# Nanobody substitutions against an NTF2 family protein

The target was a nuclear transport factor 2 (NTF2) family protein from Cytophagales, or possibly one domain of it.

Target sequence: MKTNILTLAMSLLLATACQAQSNKEEKLVKQVIMNFSSFGDQQDADGLDKLLDANFRIVMNQLFGSKEVSVMDKTTYLEKIRTKEFGGDKREVKIQNLQIDGKTALARVTLKGTKMTMVSMLQLIKNHAGHWQLVSDLPTIL

Starting nanobody, numbered sequentially along the chain: QVQLQESGGGLVQAGGSLRLSCAASGNTDSLYVVGWYRQAPGKEREFVAAIMGRRYTFYADSVKGRFTISRDNAKNTVYLQMNSLKPEDTAVYYCASLSKGYWGQGTQVTVSS

The two are predicted to dock like this:
């Protein structure tokens, strides 16, 4: 009886700590996704630079009826934001299907803007310094 | 709502050039992505070119290097410059607001041999 009660109490404490850590990581990843959208809307290339891994890419599959897959790297994306060619919308963000496995995460995100609506499959990594950053965006235009 | 009106089609000799225009009126926010599509008799409508924002462009392989899509935001107009035209380019050309699914009525391009 006493041994069973102590084992159950310790298991409940461990489960609570695991849930608290999972909730913390989820909040951090969600904040990076929200900031990615907000900095794009504000056309803040410096803010985006801090959120994006050096190897960040956007993979555009057959957009608008093109038959090609094309890739835009981080440098090109930031330049489009800096010159105001991209961004400057007001997007409502809905984060769906968020999954975190250790130092990797993926999310399905609907970005509803006044210019267009996208569904993006986002990939994130937690880098060696412990910061979550975006590494991939695979959008569908609705 | 946006209304799209194509112009600039016509009959042209192979190797010649035409410039199509897609003039928009109404809600210009729906012009963030504008595309050109074409449909030849008995064929499915096919993608030709698209422009997103000021100058981010996409082209079908069959028109790369010959066609150029551009825009003039002051006139709310998107252009398709078509050079080195071939008989295979003969079709009705449509412009579309791709973010909102609005289509123009089309303009005929006929390229004679």
């Amino acid at each position: 009886m006493k041994t069973n009660i102590l084992t159950l109490a310790m298991s409940l404490l461990l489960a609570t700590a695991c849930q608290a850590q999972s909730n913390k990581e989820e909040k951090l990843v969600k904040q990076v996704i929200m900031n990615f959208s907000s900095f794009g809307d504000q056309q803040d290339a410096d803010g985006l630079d801090k959120l994006l891994d050096a190897n960040f890419r956007i993979v555009m599959n057959q957009l608008f009826g093109s038959k090609e897959v094309s890739v835009m790297d981080k440098t090109t994306y930031l330049e489009k934001i800096r010159t105001k060619e991209f961004g400057g919308d007001k997007r409502e963000v809905k984060i769906q299907n968020l999954q975190i496995d250790g130092k990797t995460a993926l999310a399905r995100v609907t970005l509803k803007g006044t210019k267009m609506t996208m569904v993006s499959m986002l990939q994130l990594i937690k880098n060696h310094a412990g910061h979550w950053q975006l590494v991939s965006d695979l959008p569908t235009i609705l | 709502q946006v209304q799209l009106q194509e112009s600039g089609g016509g009959l042209v000799q192979a190797g010649g050039s035409l410039r199509l225009s897609c003039a928009a009126s109404g809600n210009t926010d729906s012009l963030y992505v504008v595309g050109w599509y074409r449909q030849a008799p008995g064929k499915e409508r096919e993608f030709v070119a698209a422009i997103m924002g000021r100058r981010y462009t996409f082209y079908a392989d069959s028109v790369k290097g010959r066609f150029t899509i551009s825009r003039d935001n002051a006139k709310n107009t998107v252009y398709l410059q078509m050079n080195s035209l071939k008989p295979e380019d003969t079709a009705v050309y449509y412009c579309a607001s791709l973010s909102k699914g609005y289509w123009g009525q089309g303009t005929q391009v006929t390229v004679s041999s």

All structures and effects on binding described here were predicted by computer, and none was measured.

## The CDR loops and the edge of the site

Trial 1 combined Tyr32→Pro, Phe58→Tyr and Leu98→Tyr in the nanobody. Tyr32, in CDR1, lay against target Lys115 and Met116. Phe58, in CDR2, touched target Leu63 and Phe64, and Leu98, in CDR3, also met Phe64. Predicted affinity was far lower, and the starting design remained the parent sequence. No reliable complex emerged, so the loss could not be traced to any one of the three altered contacts.

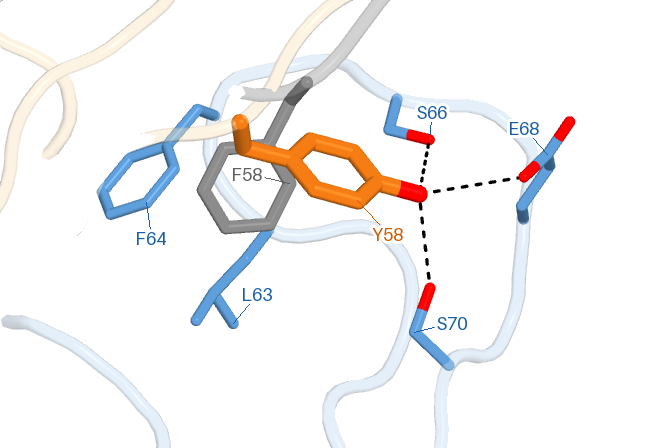
Phe58→Tyr near target Leu63, Phe64 and Ser66, with the old side chain in gray, the new one in orange and target residues in blue. Throughout, dashed lines are the polar contacts of just the one model drawn; only those that persist from model to model count as bonds in the text.

Trial 2 made the single substitution Arg55→Lys. This CDR2 arginine rested against target Glu85 and formed a salt bridge with it. The variant scored level with the parent sequence and was not adopted. Lysine kept the packing but lacked the salt bridge, suggesting that this exact ion pair contributed little as long as a long, basic side chain remained.

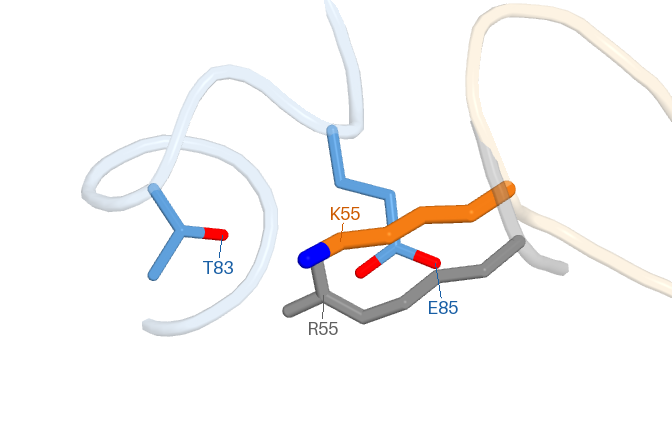
Arg55→Lys beside target Thr83 and Glu85.

Trial 3 introduced Ser99→Asp in CDR3, where the serine hydrogen-bonded to the backbone of target Lys115 and touched Met116. The result was a large predicted loss, and serine was retained. The variant could not be placed on the target with confidence. A larger, charged group may have been hard to accommodate so close to the target backbone and a nonpolar methionine.

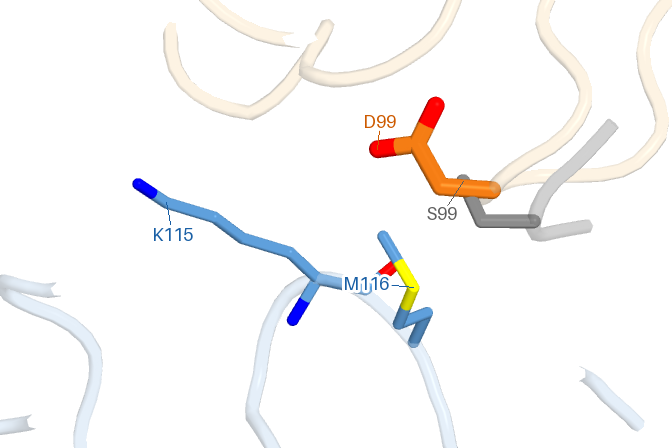
Ser99→Asp next to target Lys115 and Met116.

Trial 4 paired Asp29→Asn with Tyr59→Phe. Asp29, in CDR1, only grazed target Thr114 and Lys115, and Tyr59, in CDR2, brushed target Ser66. Predicted affinity was essentially unchanged, so the parent sequence stood. Asn29 made the same faint contacts, while Phe59 had no persistent partner. Both positions were probably too peripheral for the removal of a charge or a hydroxyl to matter.

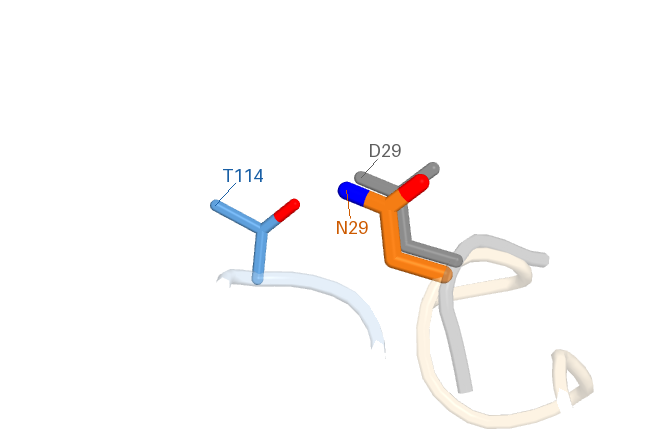
Asp29→Asn near target Thr114.

## Around target Leu63, Phe64 and Met116

In trial 5, Val33→Phe accompanied Arg54→His. Val33, in CDR1, packed against target Phe64, while Arg54, in CDR2, hydrogen-bonded to the backbone of target Thr83 and leaned on Glu85. The pair underperformed badly in silico and was discarded. No dependable binding mode was found. A phenyl ring might have crowded Phe64, or histidine might have lacked the reach of arginine, but the trial could not separate these possibilities.

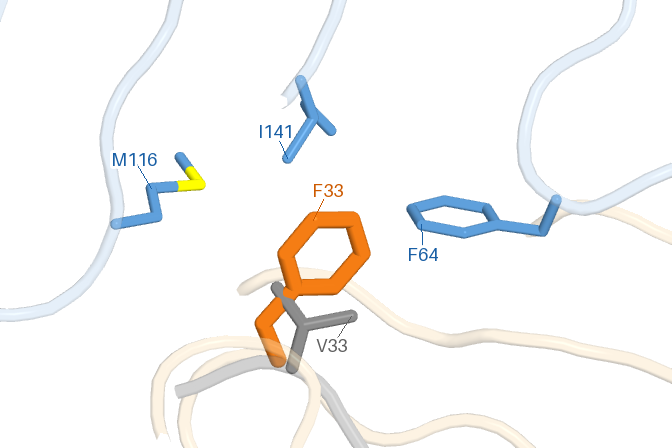
Val33→Phe among target Phe64, Met116 and Ile141.

Trial 6 tested Phe58→Ile alone, replacing the ring that touched target Leu63 and Phe64. This variant scored above the parent sequence and took its place. Ile58 kept both contacts. Elsewhere, Arg54 stopped packing on target Glu85, Tyr56 left target Met60, and the nanobody's Lys64 lost its salt bridge to target Glu68. The contacts alone therefore did not explain the gain, although a compact, branched side chain may have fitted this nonpolar loop more comfortably than a ring.

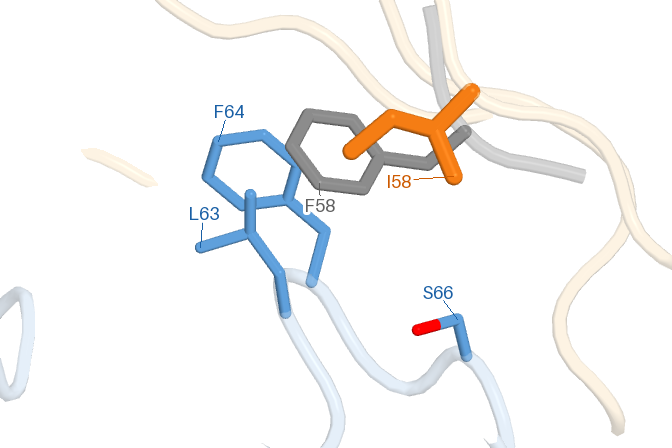
Phe58→Ile beside target Leu63, Phe64 and Ser66.

Trial 7 applied Tyr32→Ile to the CDR1 residue lying on target Lys115 and Met116. Predicted affinity fell sharply, and tyrosine stayed. The variant had no well-defined position on the target. Because this substitution came alone, it showed that hydrophobicity at position 32 was insufficient in the model. Tyrosine's long, flat ring and polar tip plausibly suited the neighboring lysine and methionine better.

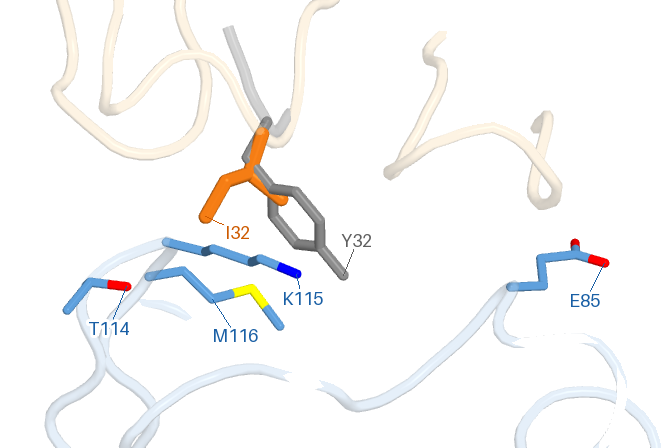
Tyr32→Ile, with the variant laid onto the earlier design's pose, near target Thr114, Lys115 and Met116.

## The CDR2 face and its neighbors

Trial 8 brought together Tyr56→Phe, Ile58→Phe and Lys100→Phe. Tyr56, in CDR2, packed against target Met72, Lys80 and Phe86, and Ile58 against Leu63 and Phe64. Lys100, in CDR3, had no consistent contact. The combination scored below the parent sequence and was dropped. Phe56 kept the tyrosine's packing partners, Phe58 added target Met60 to those of isoleucine, and Phe100 remained unengaged. Given trial 6, restoring the ring at position 58 was a plausible cause, despite its extra contact.

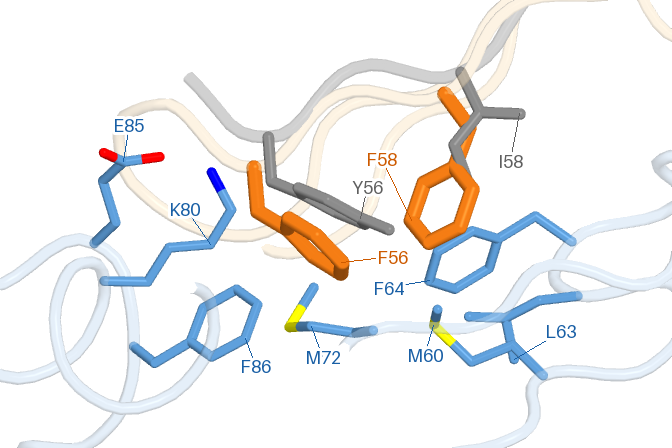
Tyr56→Phe and Ile58→Phe, with target Met60, Leu63, Phe64, Met72, Lys80 and Phe86.

Trial 9 coupled Tyr56→Phe with Ile58→Val, again altering the ring on target Met72, Lys80 and Phe86 and the side chain on Leu63 and Phe64. The pair gave a predicted gain and became the parent sequence. Val58 touched only Phe64, while Phe56 extended its packing to target Leu63 and Glu85. A smaller residue at 58 may have let the neighboring ring settle into this largely nonpolar patch, though neither substitution was tested alone.

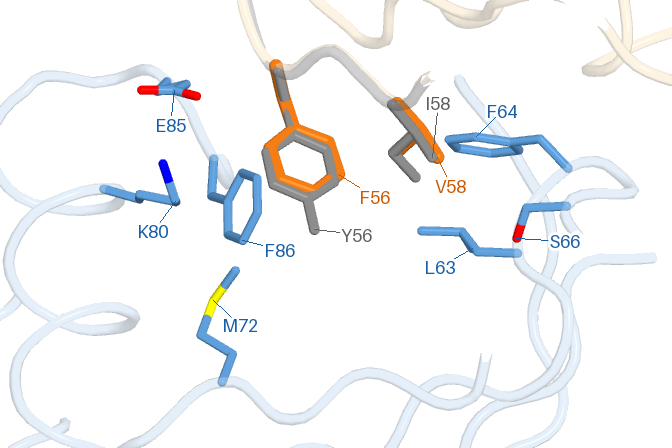
Tyr56→Phe and Ile58→Val, with target Leu63, Phe64, Met72, Lys80, Glu85 and Phe86.

Trial 10 used Ala50→Gly to remove a CDR2 methyl group that rested on target Phe64. Predicted affinity was much lower, so alanine was kept. Gly50 scarcely reached Phe64. The nanobody's Tyr37 gained packing against that ring, but Met52 lost it, and Phe56 no longer packed on target Glu85. The methyl group probably filled a small space and helped hold Phe64 among its partners. Glycine's flexibility may also have loosened CDR2.

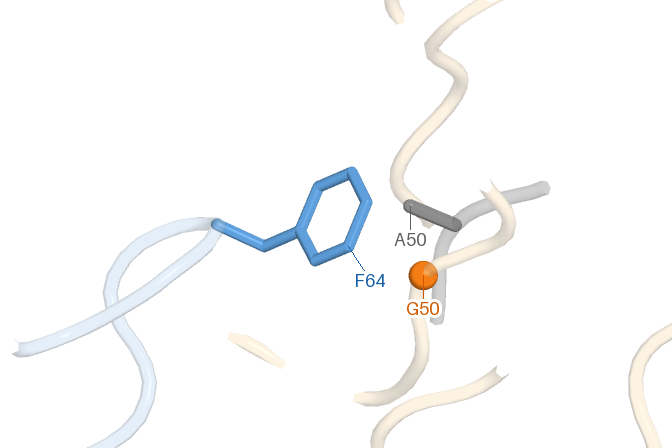
Ala50→Gly beside target Phe64.

Trial 11 comprised Tyr32→Phe, Phe56→Tyr and Leu98→Asn. Tyr32 covered target Lys115 and Met116, Phe56 sat among Leu63, Met72, Lys80, Glu85 and Phe86, and Leu98 touched Phe64. The variant scored far below the parent sequence and was set aside, with no trustworthy complex to inspect. Earlier parent sequences had tolerated Tyr56, so the hydroxyl lost at 32 or the polar amide beside Phe64 seemed likelier causes, without either being established.

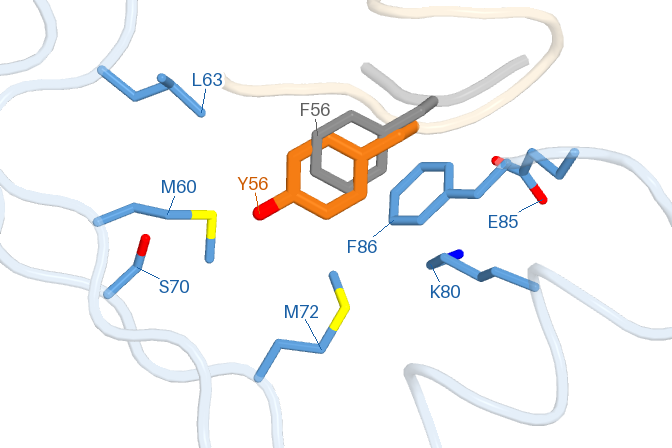
Phe56→Tyr among target Leu63, Met72, Lys80, Glu85 and Phe86.

Trial 12 combined Met52→Ile, Phe56→Val and Ser99→Tyr. Met52, in CDR2, spanned target Phe64, Phe86 and Met116, Phe56 occupied the adjoining patch around Met72 and Phe86, and Ser99 by now only skimmed Lys115. A large predicted loss followed, leaving the parent sequence in place. The binding geometry was uncertain. Shortening two well-connected side chains could have left gaps, and tyrosine could have been too bulky at 99.

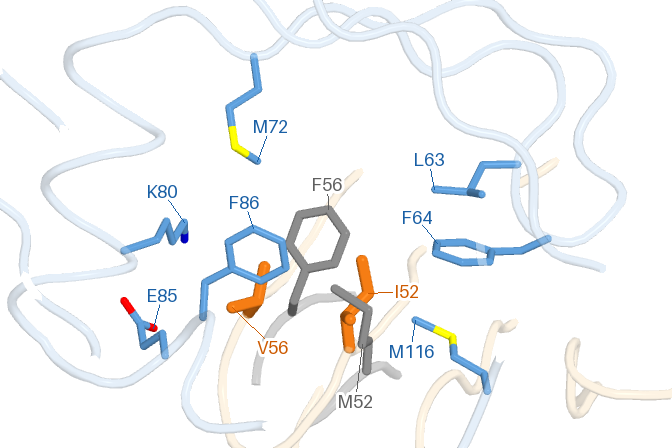
Phe56→Val and Met52→Ile, with target Leu63, Phe64, Met72, Phe86 and Met116.

## Contacts shared by the three CDRs

Trial 13 paired Val33→Tyr with Met52→Arg. Both original residues touched target Phe64, and Met52 also reached Phe86 and Met116. This design underperformed by a wide margin in silico and was not carried forward. No convincing complex was obtained. Burying a charge among nonpolar residues is usually costly, and a ring at 33 may have been too large, as suspected in trial 5.

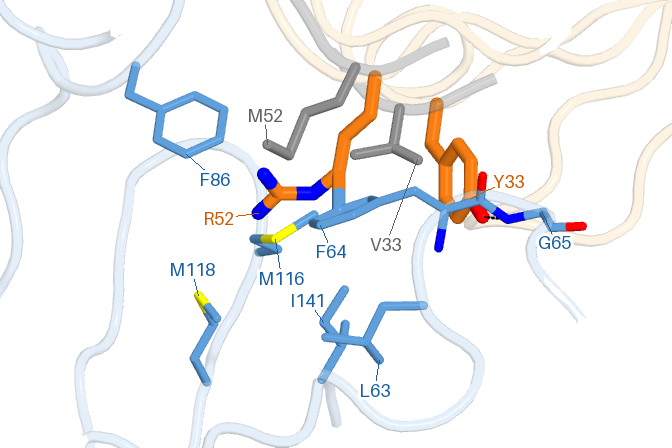
Met52→Arg and Val33→Tyr near target Phe64, Phe86, Met116 and Met118.

Trial 14 introduced Gly53→Ala, Leu98→Val and Lys100→His. Of the original residues, only Leu98 made steady contact, against target Phe64. Predicted affinity was higher, and the variant became the parent sequence. The three new side chains made only light contacts: Ala53 with target Glu85, Val98 with Phe64, and His100 with Thr114 and Lys115. Arg55 gained a backbone hydrogen bond to Glu85, while Arg54 lost its bond to target Thr83 and Phe56 stopped packing on Glu85. Alanine may have steadied the CDR2 turn, but these mixed changes singled out no cause.

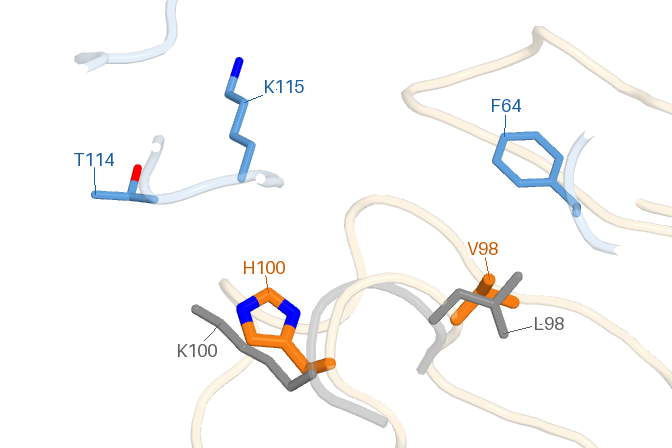
Leu98→Val and Lys100→His near target Phe64, Thr114 and Lys115.

Trial 15 joined Tyr32→Leu to Met52→Ile. Tyr32 lay on target Lys115 and Met116, and Met52 bridged Phe64, Phe86 and Met116. The pair produced a steep predicted loss and was rejected. It yielded no reliable placement on the target. As in trial 7, an aliphatic residue may have replaced Tyr32 poorly, and isoleucine may have lacked methionine's flexible reach.

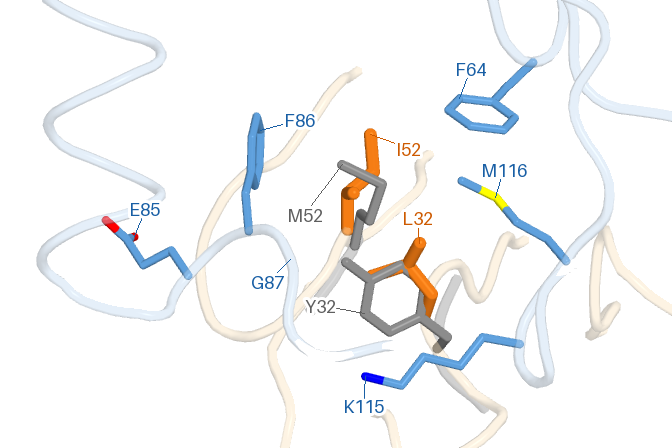
Tyr32→Leu and Met52→Ile, with target Phe64, Phe86, Lys115 and Met116.

## What the target favors in a binder

The best design came from trial 14 and differed from the start by Gly53→Ala, Tyr56→Phe, Phe58→Val, Leu98→Val and Lys100→His. It scored far above the starting nanobody in silico, and its interface was modelled with moderate confidence.

Final sequence: QVQLQESGGGLVQAGGSLRLSCAASGNTDSLYVVGWYRQAPGKEREFVAAIMARRFTVYADSVKGRFTISRDNAKNTVYLQMNSLKPEDTAVYYCASVSHGYWGQGTQVTVSS

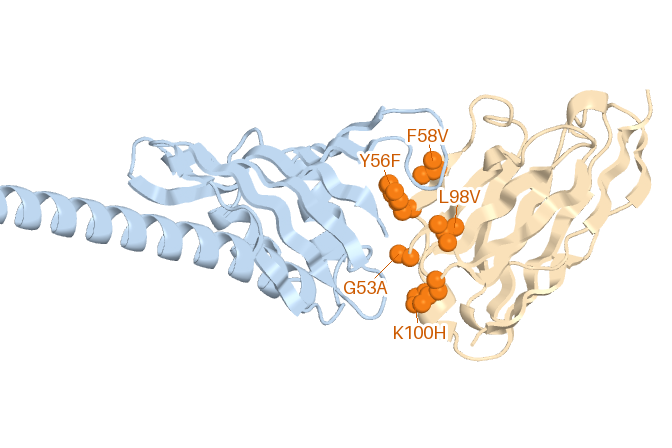
The final complex, with the target in pale blue, the nanobody in pale orange and side chains that differ from the start as orange spheres.

The predictions favored a close, nonpolar fit around target Phe64, supplied by nanobody Val33, Phe47, Ala50, Met52 and Val58, with framework Tyr37 hydrogen-bonded to its backbone. Position 50 needed its methyl group, whereas position 58 did better with a small, branched side chain than with a ring. The best design also had a phenyl ring at 56 against target Leu63, Met72, Lys80 and Phe86, and a flexible methionine at 52 reaching Phe86 and Met116.

At the margins, the predictions favored tyrosine at 32 over target Lys115 and Met116, and serine at 99. Target Glu85 received backbone hydrogen bonds from positions 55 and 56 and a salt bridge from Arg55, although lysine had served about equally well there.

The clearest substitutions to avoid were Tyr32→Ile, Ala50→Gly and Ser99→Asp, each a large predicted loss on its own. Aromatic residues at 33 and replacements for Met52 also looked unfavorable, but they were tested only alongside other substitutions.